Substitutions in a minibinder designed against ArsC

The target was the archaeal protein ArsC, with the sequence: MEKFSILFACIGNSCRSQMAEGIAKHLSKGKASIQSAGTKPEEKVTPFAVQVMKELGIDISHQKPKLITVDMLRVSTHFISMGRGVQESCPVPIGVPNVEDWDLEDPWGKDIQFFRKTRDNIKEKVEHLLKKLLD

The starting minibinder had the sequence: NEGEMSEEEEEEEERREARELSLRLFHELIFELAYEAPYDQVEFVIRRAVRYGLISKEKGRRVRKELRKVRKMESREEAYRRFKRFVKRVFGIQ

All structures and changes in binding described here were computed, and none was measured.

Trial 1 introduced the binder substitutions L21Y and L29V, and the modelled interface deteriorated sharply. Both leucines lay on helix 1, L21 against target T39 and I68, and L29 against target V70, R74 and I94. The variant could not be placed on the target with confidence. Valine may have been too short to fill the site of L29, or tyrosine too polar for that of L21, but the two effects were not separated.

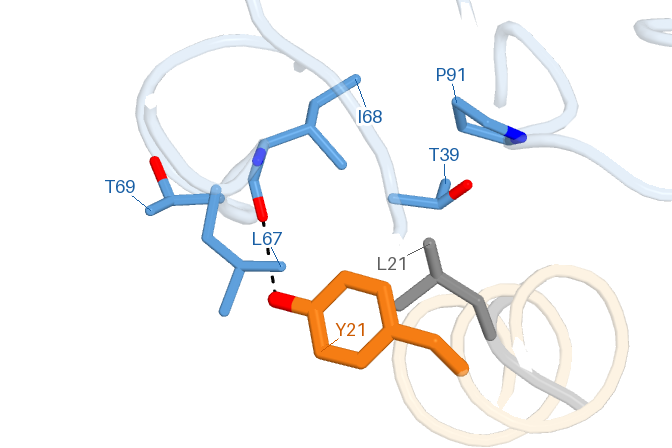
Binder L21Y near target T39, L67 and I68, with the old side chain in gray, the new one in orange and target residues in blue. Here and below, any dashes link polar atoms that lie close in one sampled model; a bond that most other predictions lack is treated as absent in the text.

Trial 2 combined E14F and F26S on helix 1, giving a design much less likely to bind, by the model. Binder E14 had formed a salt bridge with target R84, and binder F26 had rested on target I94. No reliable bound arrangement emerged. The pair removed both a complementary charge and a large nonpolar contact, and either loss could have been responsible.

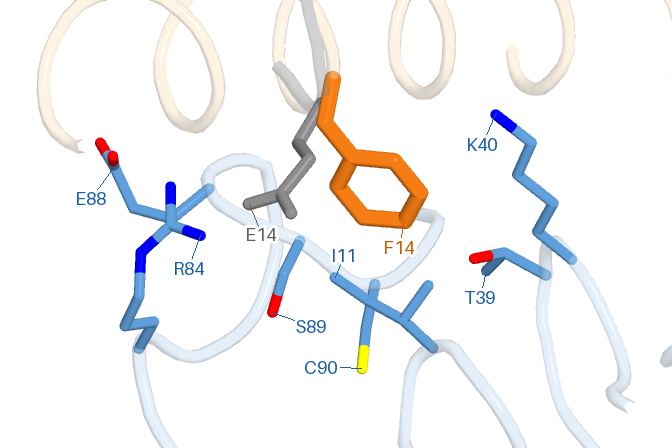
Binder E14F near target K40, R84 and E88, with the variant superimposed on the earlier design's pose.

Trial 3 made V45A and R48Q on helix 2, and the modelled interface improved. Alanine gave up most of the valine's contact with target I94, while binder L54, in a loop, gained a contact with that residue. Like the arginine before it, binder Q48 lay against target I94 and hydrogen-bonded to the backbone of target V96, but it also bonded to the backbone of target G95. A glutamine amide can both donate and accept hydrogen bonds, which may suit this exposed loop, and the smaller alanine may have eased the approach. Both substitutions were carried forward.

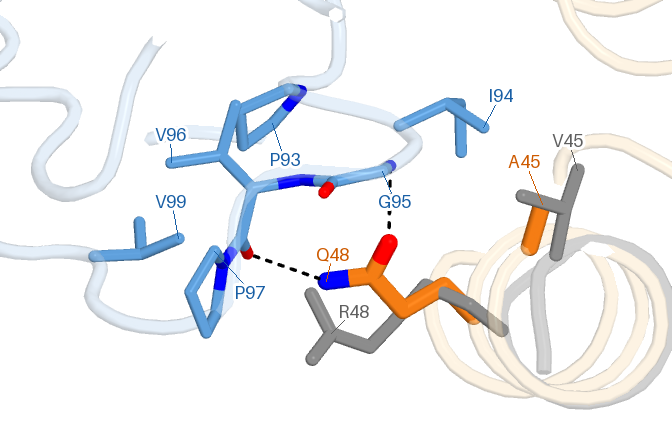
Binder V45A and R48Q beside the target loop from P93 to P97.

Trial 4 added R15V and E28M on helix 1, a pair predicted to be harmful relative to the best design so far. Binder R15 had made a salt bridge with target E88, whereas valine only grazed target R84 and E88. Binder M28 touched target V70 as the glutamate had, and binder E11 gained a contact with target R84. The lost charge pair was the most evident cost, and methionine found no new partner to offset it.

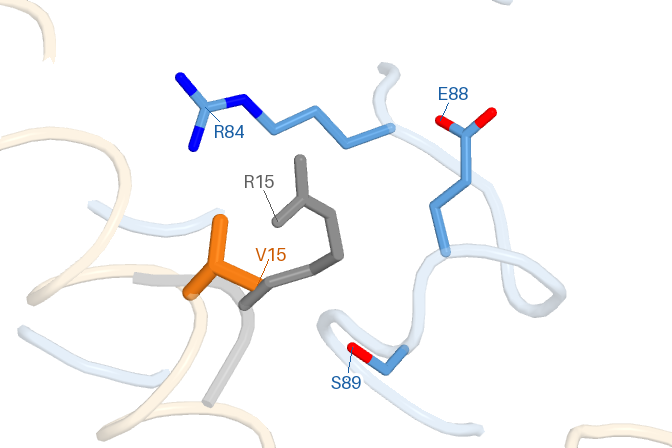
Binder R15V with target R84, E88 and S89.

In trial 5, R15P and A45L made the design less likely to bind, by the model. Proline lost the salt bridge to target E88 and, lacking a backbone amide hydrogen, may also have disturbed helix 1. Leucine restored close contact between binder position 45 and target I94, and binder Q48 gained a hydrogen bond to the backbone of target P93, but binder F44 lost its contact with target G95. The gains apparently did not cover the losses.

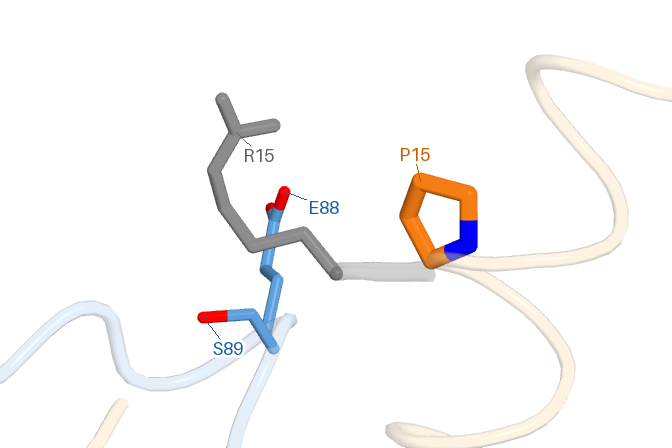
Binder R15P next to target E88 and S89.

Trial 6 paired E32A on helix 1 with Y52S on helix 2, and the modelled interface deteriorated. Binder E32 had sat close to the like charge of target D71 but had also formed a salt bridge with target R74, and alanine removed both interactions. Binder Y52 had covered target Q87, V92 and P93, whereas serine scarcely reached target I94. Elsewhere, binder A18 gained contact with target S89, and binder L25 lost contact with target L73. Any relief from repulsion was probably outweighed by the missing salt bridge and aromatic surface.

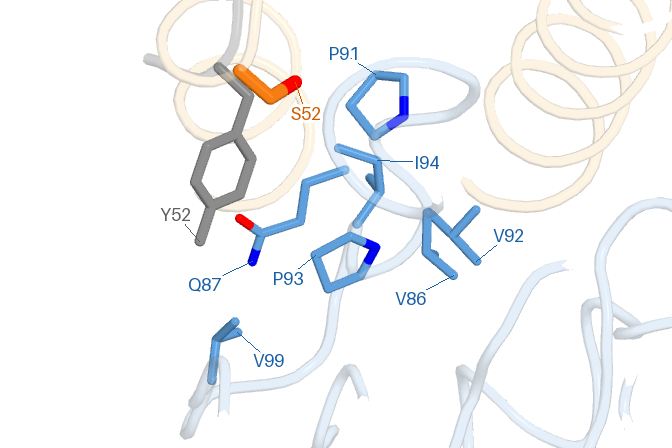
Binder Y52S with target Q87, V92, P93 and I94.

Trial 7 tested E17R and L33P, both on helix 1, which were predicted to be very harmful. Binder E17 had paired with target K40, and binder L33 had leaned on target R74. The variant had no dependable position on the target. Plausibly, arginine turned an attraction to the lysine into a repulsion, while proline distorted the helix near the binder's contacts with target R74.

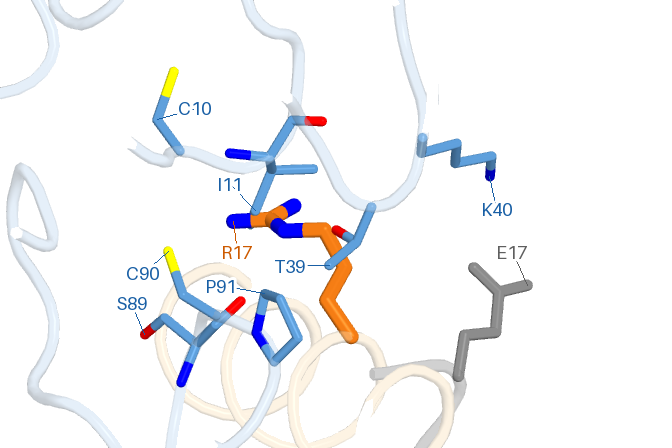
Binder E17R near target I11, T39 and K40, with the variant overlaid on the earlier design's pose.

With E28F and L29F in trial 8, the modelled interface deteriorated greatly. Both original residues had touched target V70, and binder L29 had also reached target R74 and I94. The new contacts could not be assigned with confidence. Adjacent aromatic rings may have been too bulky here, and together with trial 1 the result suggested that position 29 needed a particular shape as well as a nonpolar side chain.

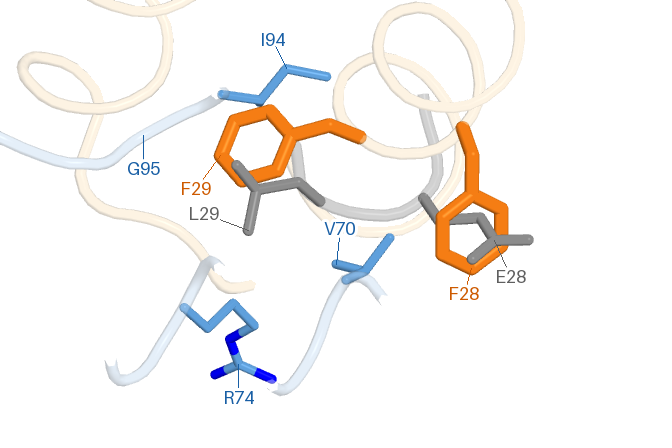
Binder E28F and L29F with target V70, R74 and I94.

Trial 9 brought together S22F, L25F, A49P and Y52M, and the design became far less likely to bind, by the model. On helix 1, S22 had hydrogen-bonded to the backbone of target V92, and L25 had nestled among target T69, V70, L73 and P91. On helix 2, A49 had lain at the edge of target I94, and Y52 against target Q87, V92 and P93. No convincing complex was obtained. Crowding by the phenylalanines, a proline within a helix and loss of the tyrosine ring were all possible causes.

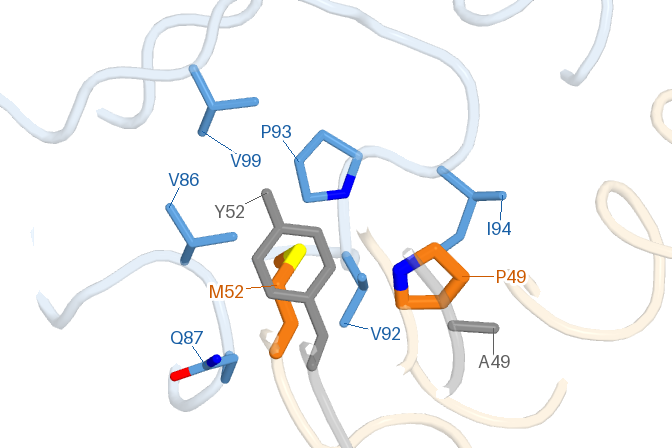
Binder A49P and Y52M near target Q87, V92, P93 and I94, with the variant placed in the earlier design's pose.

The substitutions of trial 10, L29P and Y52R, were predicted to be strongly harmful. They removed the leucine that spanned target V70, R74 and I94 and the tyrosine that covered target Q87, V92 and P93, leaving the binding mode uncertain. Proline probably disrupted helix 1 at a central contact, and a flexible, charged arginine may have been a poor replacement for a ring on a largely nonpolar surface.

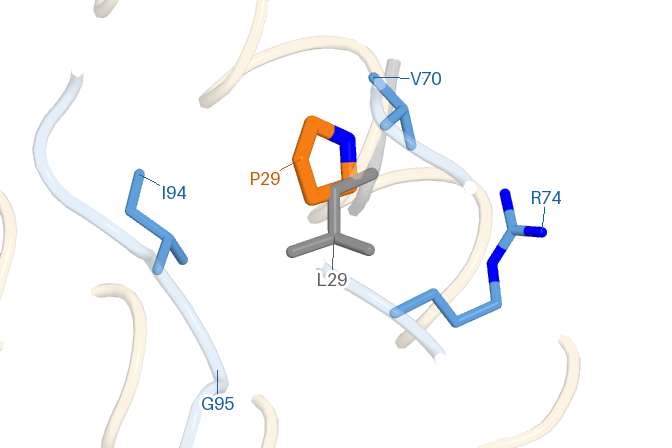
Binder L29P with target V70, R74, I94 and G95.

Trial 11 made Q48A and L54Y, and the modelled interface deteriorated severely. Alanine could not keep the glutamine's hydrogen bonds to the backbone of target G95 and V96, and only brushed target I94 and G95. Binder Y54 retained the leucine's contact with target I94 and added both a contact with target V92 and a hydrogen bond to its backbone. Binder L21 also gained contact with target I68. The decline despite these additions pointed to the importance of the glutamine's bonds, although a cost from the larger tyrosine could not be excluded.

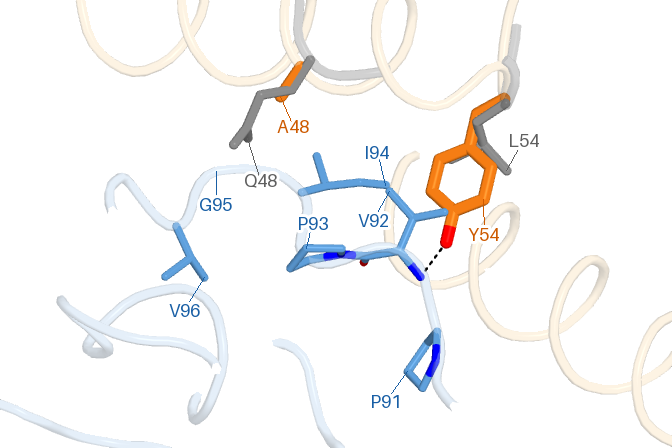
Binder Q48A and L54Y along the target loop from P91 to V96.

In trial 12, E17Y and Y52L were predicted to be harmful. Binder Y17 made only glancing contact with target T39 and K40, in place of the salt bridge to that lysine. Binder L52 still touched target V92 and made a backbone hydrogen bond to target Q87, but no longer covered target P93, and binder F44 lost contact with target P97. The missing charge pair and reduced coverage of the loop could each have contributed.

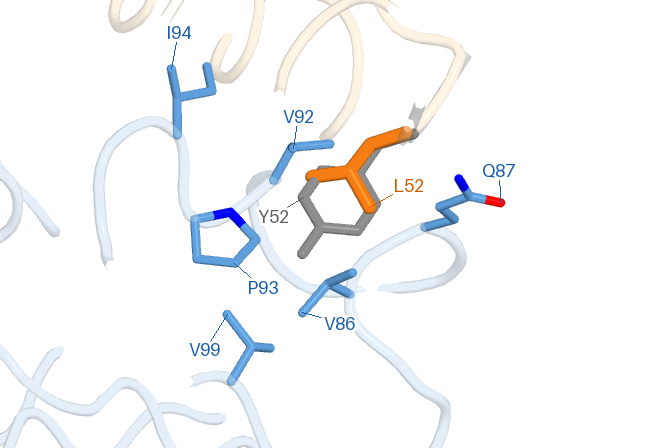
Binder Y52L with target Q87, V92 and P93.

Trial 13 combined E17Q, F26R, L29P and R51I, leaving a design much less likely to bind, by the model. Binder R51, on helix 2, had no consistent target partner, but E17 had paired with target K40, and binder F26 and L29 had both touched target I94. The variant could not be reliably positioned. A charge beside that nonpolar residue and a proline within helix 1 seemed the likeliest causes.

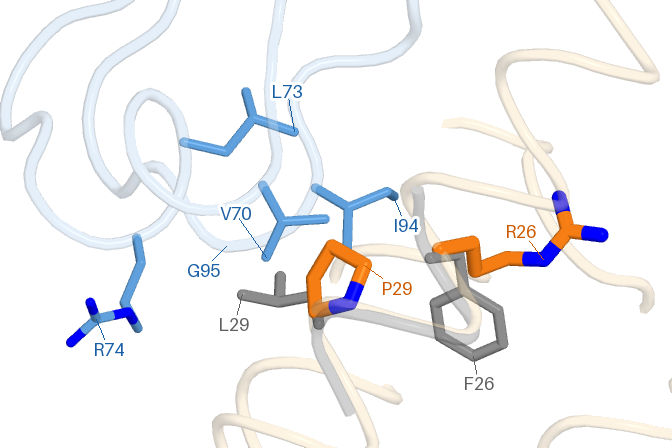
Binder F26R and L29P near target V70, R74 and I94, with the variant superimposed on the earlier design's pose.

Trial 14 introduced A18R, L21F and S22L on helix 1 and P38K in a loop, and the modelled interface improved greatly. Binder A18 had hardly reached target C90 and P91, whereas arginine lay against target I11 and T39. Binder position 21 moved from target T39 to L67 and I68. Binder L22 gave up the serine's hydrogen bond to the backbone of target V92 and settled on target T39. The salt bridge with target K40 passed from binder E17 to E14, and binder Q48 gained a hydrogen bond to the backbone of target P93.

The three larger helix side chains probably covered the mostly nonpolar patch around target T39 more fully, though no single substitution could be credited. Binder K38 sat near the like charge of target R74, which did not explain any benefit. All four substitutions were carried forward.

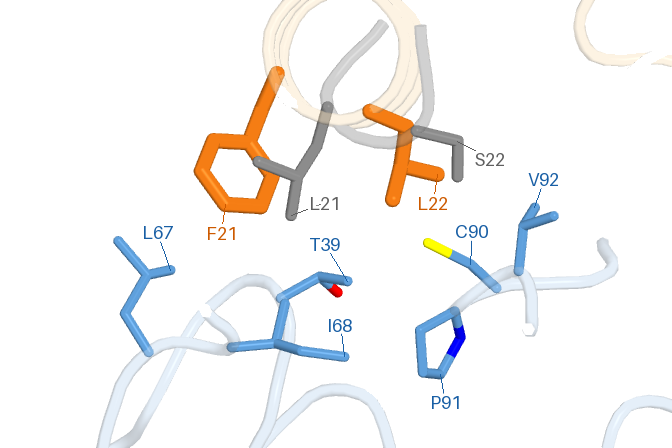
Binder L21F and S22L with target T39, L67, I68 and V92.

Trial 15 applied F21Y, E28L, E36D and Y52Q to the new best design so far, and the set was predicted to be very harmful. Binder F21 had rested on target L67 and I68, E28 on target V70, and Y52 on target V92 and P93, while binder E36 on helix 1 had formed a salt bridge with target R74. No trustworthy complex resulted. As in trial 1, a hydroxyl at position 21 may have been poorly suited to nonpolar neighbours, but the shorter reach of aspartate and the lost ring at position 52 were also candidates.

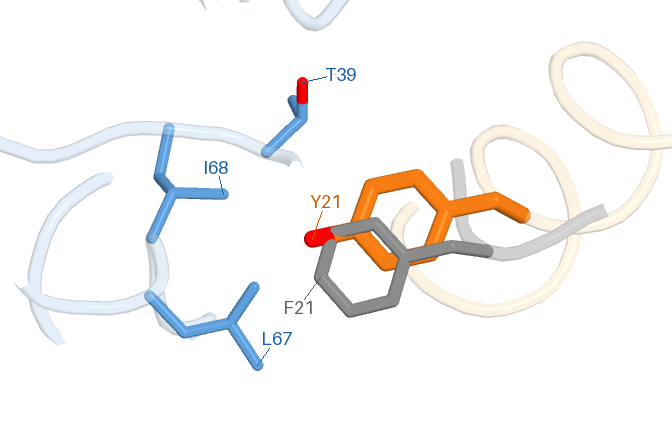
Binder F21Y with target T39, L67 and I68.

Trial 16 made R15Y and A45R, and the modelled interface deteriorated sharply. By this stage binder R15 only skimmed target Q87, and binder A45 only skimmed target I94 and G95, so lost contacts did not explain the result. The variant's placement was uncertain. A long arginine at position 45 may have crowded the target loop or been repelled by target R74.

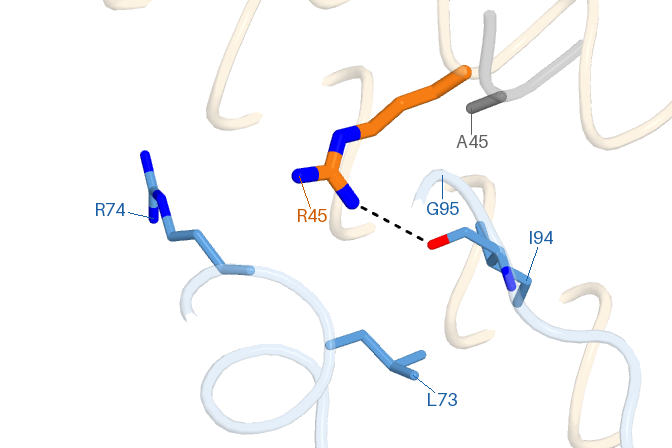
Binder A45R with target L73, R74, I94 and G95.

The best design overall came from trial 14 and carried A18R, L21F, S22L, P38K, V45A and R48Q. Its interface was predicted with confidence, and it was far more likely to bind than the starting design, by the model.

Its sequence was: NEGEMSEEEEEEEERRERREFLLRLFHELIFELAYEAKYDQVEFAIRQAVRYGLISKEKGRRVRKELRKVRKMESREEAYRRFKRFVKRVFGIQ

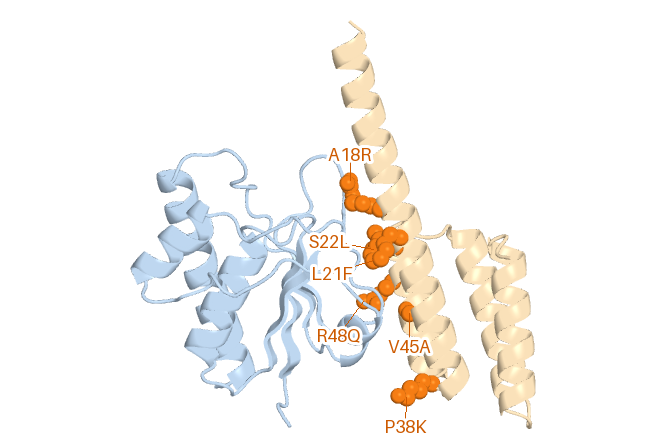
The whole final complex, with the target in pale blue, the binder in pale orange and side chains that differ from the start as orange spheres.

Taken together, the predictions favored a largely nonpolar face on binder helix 1. Large side chains at positions 18, 21 and 22, here arginine, phenylalanine and leucine, covered target I11, T39, L67 and I68. Binder L25, F26 and L29 engaged target V70, L73 and I94. Acidic residues flanked this face, with binder E14 pairing with target K40, and binder E32 and E36 with target R74. Along the target loop from V92 to P97, the predictions favored a glutamine at binder position 48 to hydrogen-bond to the backbone, a small residue at 45, aromatic rings at 44 and 52, and leucine at 54.

The predictions disfavored designs that put proline in either helix, resized binder L29, made position 26 polar, placed tyrosine at 21, made position 28 nonpolar, enlarged A45, shortened Q48, replaced Y52 or removed a salt bridge without forming another. Because every trial changed several residues, these preferences were inferred from combinations and remain less certain for any one position.